Substitutions in a nanobody against a Streptomyces activator domain protein

The target is a bacterial transcriptional activator domain-containing protein from Streptomyces, possibly a single domain of it. The binding site is mostly helical, with leucines, valines and alanines interspersed among charged residues.

Target sequence: MLLDDGDLDAAWREAIGRADDRQLQRLADLSRETRLVDALAVYLRLVGQLKEPTGDRVYERMARLLLDARACHRALGTEEEFTACLAALRTELKRRRKLMSILDRHGL

Starting nanobody sequence: QVQLQESGGGLVQAGGSLRLSCAASGSSGIIFRMGWYRQAPGKQRELLASIFFNDFTNYADSVKDRFTISRDNAKNTVYLQINSLKPEDTAVYYCNSKVLRRYRGLEEYWGQGTQVTVSS

All structures and binding effects here are computed predictions, and experiments might show otherwise. Residues are numbered sequentially along each chain, without an antibody numbering scheme. Each candidate alters the nanobody of the baseline, meaning the best design so far.

What does Ile31Ala + Arg101Phe do? It is predicted to boost binding and becomes the baseline. Position 31 in CDR1 has no steady target contact with either side chain, and position 101 in CDR3 only grazes target Val37 before and after. The contacts do not explain the gain.

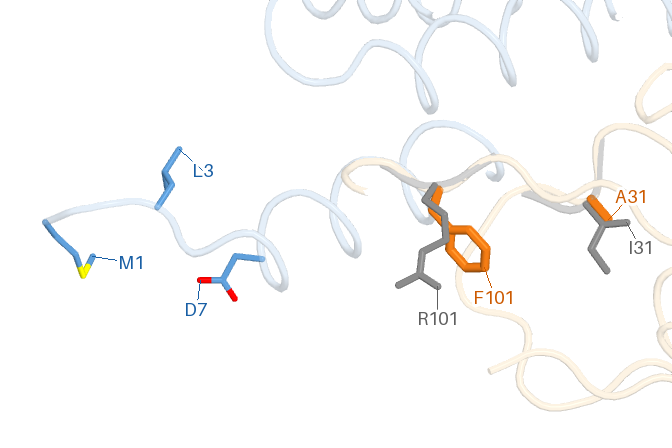
Ile31Ala + Arg101Phe with target Met1, Leu3 and Asp7, showing old side chains in gray, new ones in orange and target residues in blue. Here and below, any dashes link polar atoms that lie close in one sampled model; the text follows the consensus of the predictions, so the two can differ.

How does Phe32Arg + Asp55Glu fare? It scores far below the baseline, with no reliable binding pose. Phe32 in CDR1 rests against target Leu44, His73, Glu81 and Cys85, while Asp55 in CDR2 makes a backbone hydrogen bond to target Lys51. Putting a charge where the ring sat is a plausible cause, though the substitutions cannot be separated.

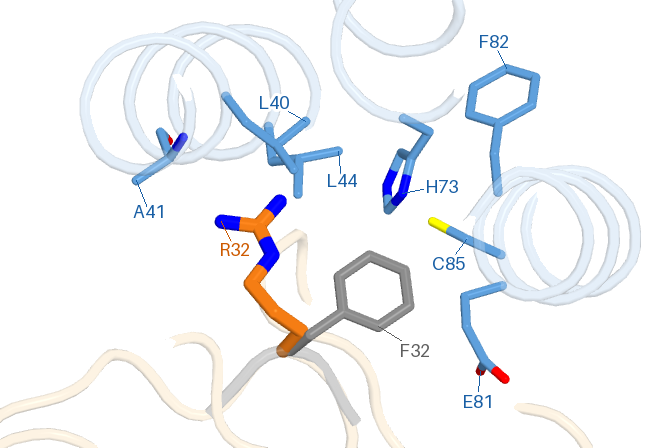
Phe32Arg laid onto the baseline pose, with target Leu44, His73, Glu81 and Cys85.

What follows from Phe56Tyr + Asn58Lys in CDR2? The pair is predicted to be strongly deleterious, leaving the nanobody's placement uncertain. Phe56 nestles among target Lys51, Ala88, Leu89, Glu92 and Leu93, and Asn58 meets target Ala88. A hydroxyl may be costly to bury beside those leucines, but the new lysine could also be responsible.

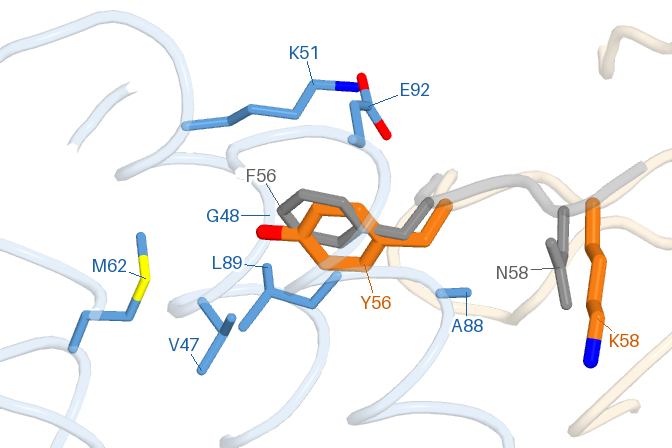
Phe56Tyr + Asn58Lys with target Lys51, Ala88, Leu89 and Glu92.

What about Leu100Trp in CDR3? It is predicted to destabilize the complex greatly, and no convincing pose emerges. The leucine lightly touches target Val37, Leu40, His73, Leu76 and Thr78. Light contact need not mean spare room, and the bulky indole probably does not fit.

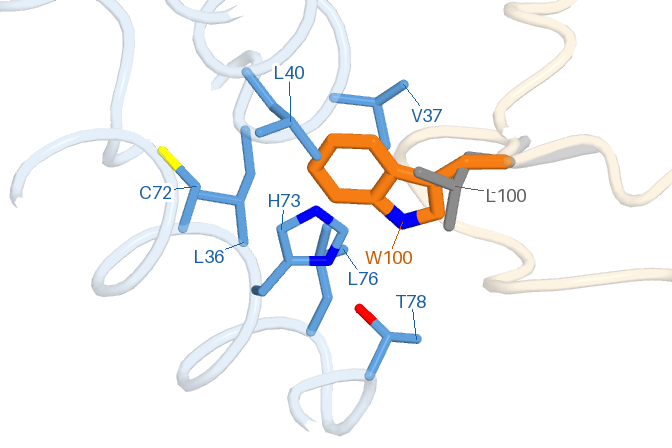
Leu100Trp laid onto the baseline pose, with target Val37, Leu40, His73 and Leu76.

How does Phe56Arg compare? It scores far below the baseline and cannot be placed reliably. Although target Glu92 offers a possible salt bridge, arginine likely makes a poor replacement for a nonpolar ring against target Leu89 and Leu93.

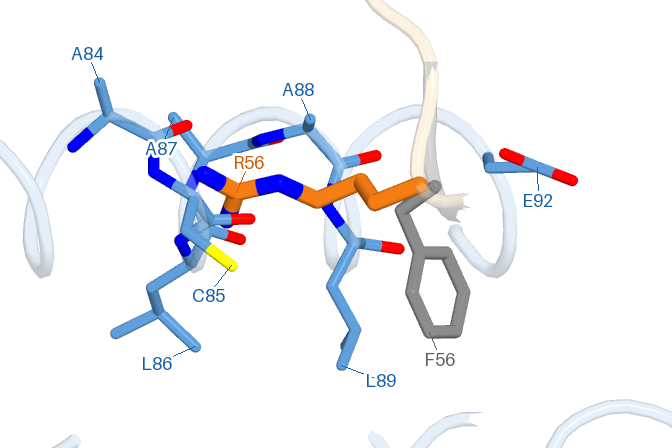
Phe56Arg laid onto the baseline pose, with target Ala88, Leu89 and Glu92.

What is the effect of Phe52Ile + Phe56Leu? It is predicted to diminish binding sharply, with no dependable pose. Phe52 in CDR2 covers target Ala84, Cys85 and Ala88, beside the patch Phe56 occupies. Both replacements are hydrophobic, which suggests that size or ring shape matters at one or both positions.

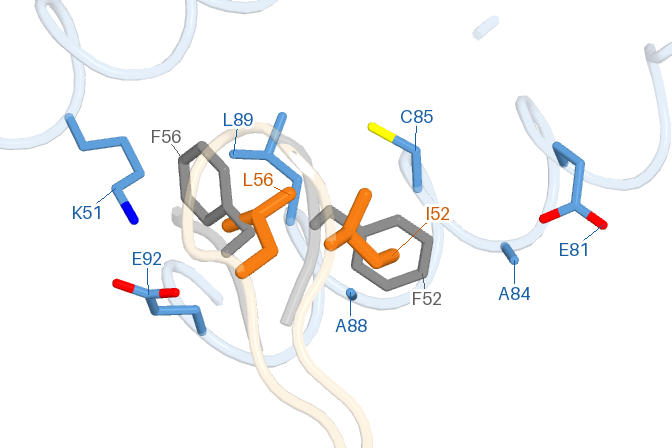
Phe52Ile + Phe56Leu with target Ala84, Cys85, Ala88 and Leu89.

Where does Phe32Tyr + Lys98Tyr land? It is predicted to be neutral, so the baseline stays. Tyr32 keeps most of the ring's packing and adds hydrogen bonds to target His73 and the backbone of target Glu81. In CDR3, Tyr98 only brushes that glutamate, giving up the lysine's salt bridge. The gain and loss may cancel.

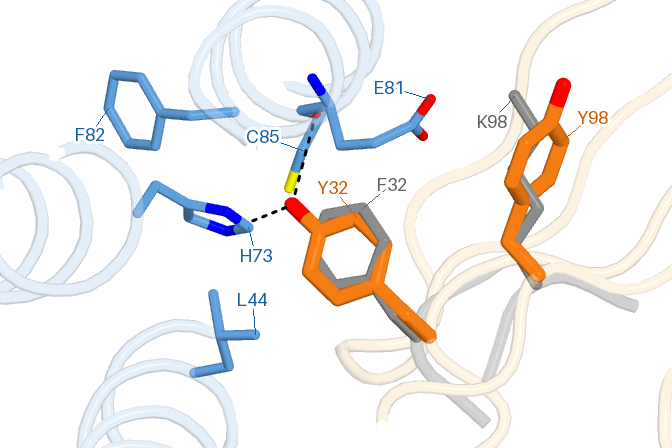
Phe32Tyr + Lys98Tyr with target Leu44, His73 and Glu81.

What happens with Asp55Tyr + Leu100Ser? The pair is predicted to be very harmful, and the binding pose becomes unclear. Asp55's hydrogen bond to target Lys51 uses the backbone, yet a large ring could still disturb the loop. Small, polar serine may also forfeit the leucine's light contacts around target Val37 and Leu76.

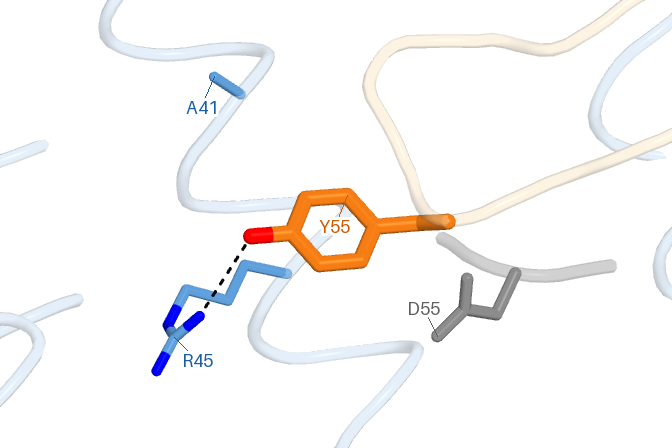
Asp55Tyr with target Ala41 and Arg45.

How does Asn54Glu + Leu106Gln perform? It scores far below the baseline, without a trustworthy pose. Asn54 in CDR2 lies against target Leu44, and Leu106 in CDR3 against target Thr78 and Glu81. Either a charge beside the target leucine or a more polar side chain at 106 could spoil the packing.

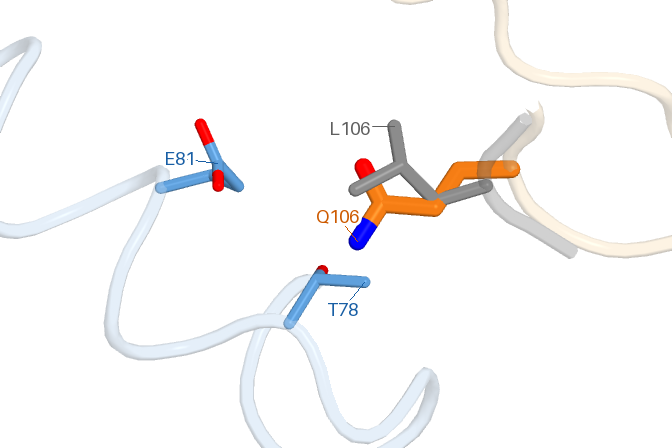
Leu106Gln laid onto the baseline pose, with target Thr78 and Glu81.

What does Asn54Thr do? It is predicted to stabilize the complex and is carried forward. Threonine retains the contact with target Leu44 and adds target Val47. Its methyl group probably suits this nonpolar patch better than asparagine's amide.

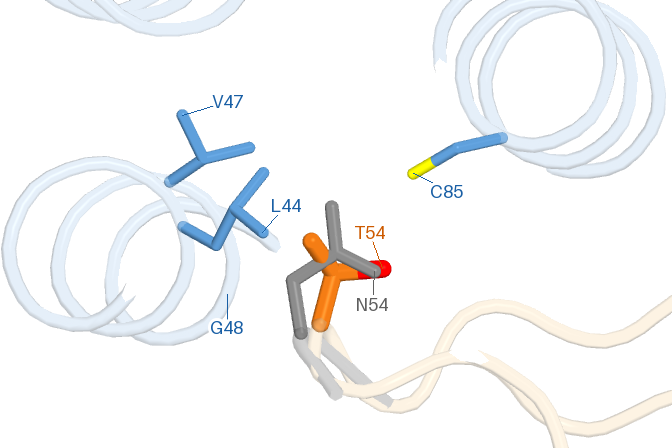
Asn54Thr with target Leu44, Val47, Gly48 and Cys85.

What comes of Ser28Lys + Phe101Tyr? The pair is predicted to diminish binding and is dropped. Position 28 in CDR1 makes no lasting target contact in either form, and both rings at 101 merely skim target Val37. These contacts leave the decline unexplained.

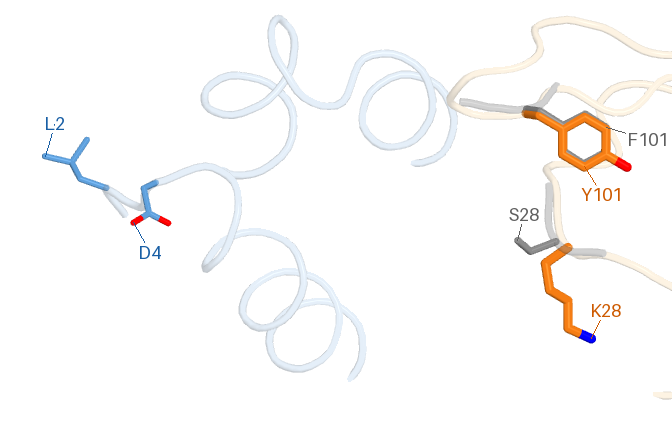
Ser28Lys + Phe101Tyr with target Leu2 and Asp4.

How does Ala31Ile + Phe53Leu fare? It scores above the baseline and replaces it. Position 31 regains its original isoleucine, still without steady target contact. Leu53 in CDR2 keeps the ring's contacts with target Ala41 and Leu44 and also reaches target Arg45, while nanobody Arg102 loses its salt bridge to target Asp38. Leucine may fit this helix better, but neither substitution is tested alone.

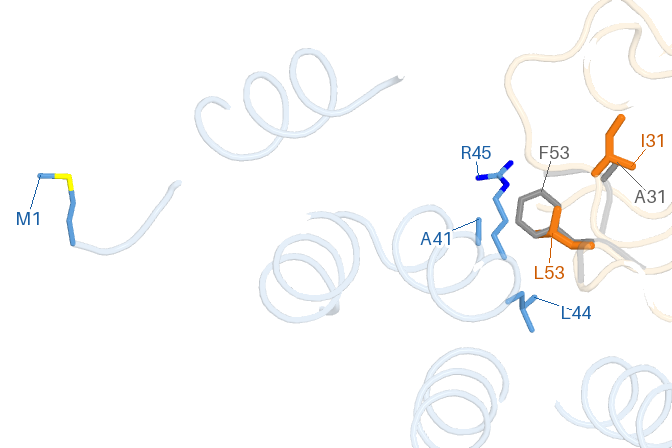
Ala31Ile + Phe53Leu with target Met1, Ala41, Leu44 and Arg45.

What about Phe52Ile + Leu106Ser? It is predicted to be strongly deleterious, yielding no credible pose. It shrinks both the side chain over target Ala84, Cys85 and Ala88 and the one against target Thr78 and Glu81. Phe52Ile has now appeared in two large losses, which casts suspicion on it without isolating it.

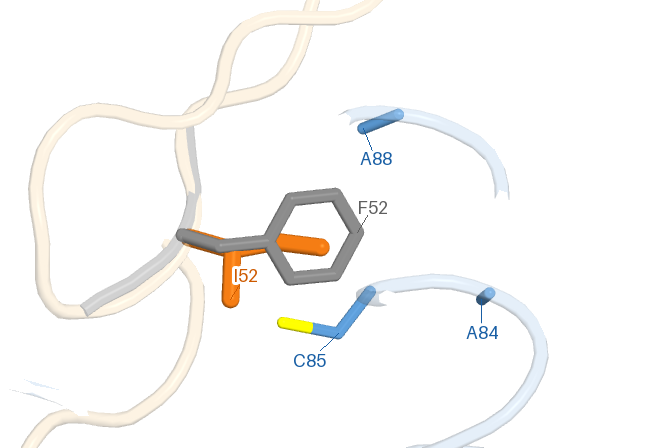
Phe52Ile laid onto the baseline pose, with target Ala84, Cys85 and Ala88.

What follows from Ile30Ser + Thr54Tyr? The pair scores far below the baseline, and the pose shifts. In CDR1, position 30 trades packing against target Val37 and Ala41 for faint contact with target Met1 and Leu2. Tyr54 keeps target Leu44, leaves Val47 and Cys85, and gains Arg45 and a backbone hydrogen bond to Lys51. Nanobody Phe56 picks up target Val47, but nanobody Phe32, Leu53 and Asp55 all lose contacts. A lost hydrophobic anchor or added bulk could drive the shift.

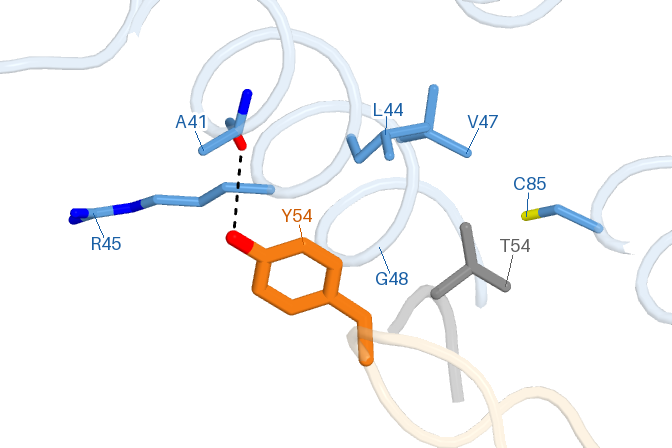
Thr54Tyr with target Leu44, Arg45, Val47 and Cys85.

What is the effect of Leu53Arg? It is predicted to destabilize the complex greatly. Arginine still lies against target Ala41 and Leu44, even hydrogen bonding to the alanine's backbone, but the contact with target Arg45 disappears. Repulsion between the arginines, or the cost of partly burying a charge, may outweigh the new bond.

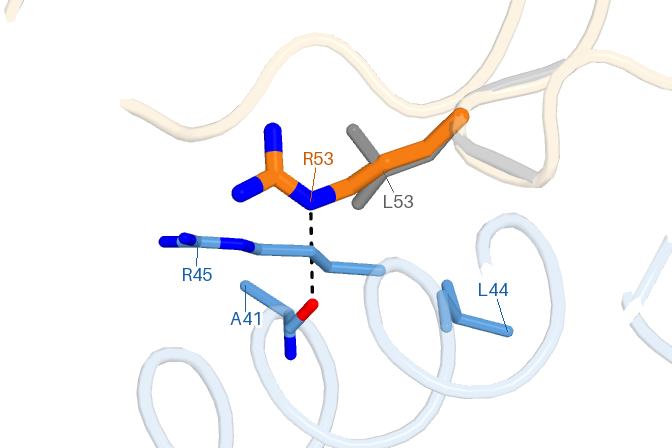
Leu53Arg with target Ala41, Leu44 and Arg45.

How does Phe56Lys perform? It is predicted to be very harmful, with no well-defined pose. Like arginine, lysine brings a flexible, positive side chain toward target Leu89, Leu93 and Lys51. Both single substitutions point to a need for nonpolar packing here.

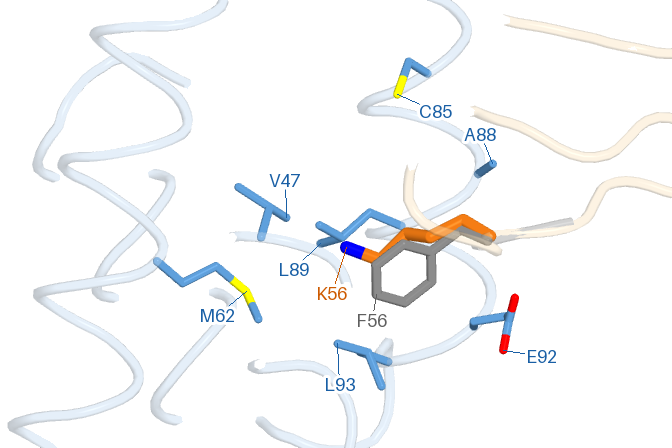
Phe56Lys laid onto the baseline pose, with target Ala88, Leu89, Glu92 and Leu93.

Where does Phe32Leu + Arg102Glu land? It is predicted to be neutral and is not adopted. Leu32 holds target His73 and Glu81 but loses Leu44 and Cys85. In CDR3, Arg102 hydrogen bonds to the backbone of target Thr34 but sits near the like charge of target Arg35. Glu102 instead rests against target Arg35 and Val37 and bonds to the backbone of target Leu36 and Val37. Nanobody Arg33 also gains a salt bridge to target Glu81, so better electrostatics may offset poorer packing.

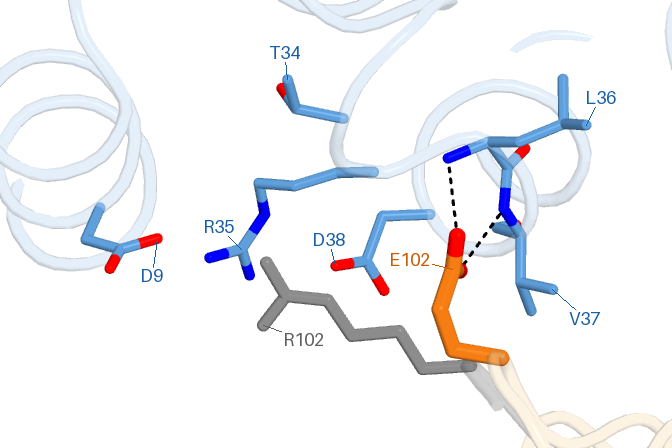
Arg102Glu with target Thr34, Arg35, Leu36 and Val37.

What happens with Thr54Met + Arg102Asp? It scores far below the baseline. Met54 adds target Leu89 to threonine's contacts, Asp102 bonds to the backbone of target Leu36 and Val37, and nanobody Leu100 gains target Thr78. However, nanobody Thr57 loses a hydrogen bond to target Glu92, and nanobody Leu106 leaves target Thr78. The longer methionine may unsettle its neighbors, though the contacts do not clearly explain so large a drop.

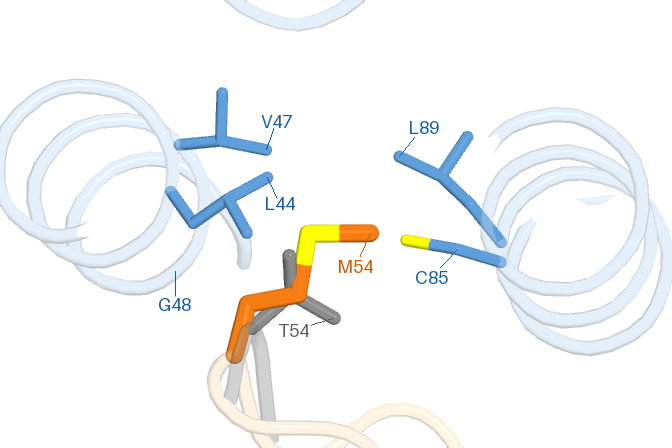
Thr54Met with target Leu44, Val47, Cys85 and Leu89.

The best design carries Phe53Leu + Asn54Thr + Arg101Phe. It scores far above the start, and its interface is predicted with confidence.

Final nanobody sequence: QVQLQESGGGLVQAGGSLRLSCAASGSSGIIFRMGWYRQAPGKQRELLASIFLTDFTNYADSVKDRFTISRDNAKNTVYLQINSLKPEDTAVYYCNSKVLFRYRGLEEYWGQGTQVTVSS

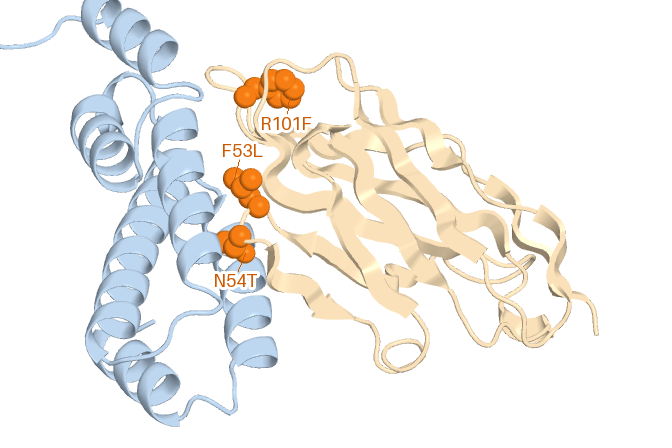
The final complex, with the target in pale blue, the nanobody in pale orange and side chains that differ from the start as orange spheres.

The predictions favor a binder that lays hydrophobic side chains across the target's helices. Nanobody Phe56 has the strongest support, against target Ala88, Leu89 and Leu93. Phe52 and Ile30 also appear worth keeping, though they change only in pairs. Along the target helix from Ala41 to Val47, the preferred combination is leucine at nanobody position 53 and a compact threonine at 54.

Nanobody Phe32 covers target Leu44 and His73, and tyrosine or leucine is tolerated there alongside a second substitution. Nanobody Asp55, Thr57 and Lys98 supply polar links to target Lys51, Glu92 and Glu81, respectively, while leucines remain the favored choice at 100 and 106. The predictions argue most directly against positive charge at 53 or 56 and tryptophan at 100, and more tentatively against large or charged side chains at 54.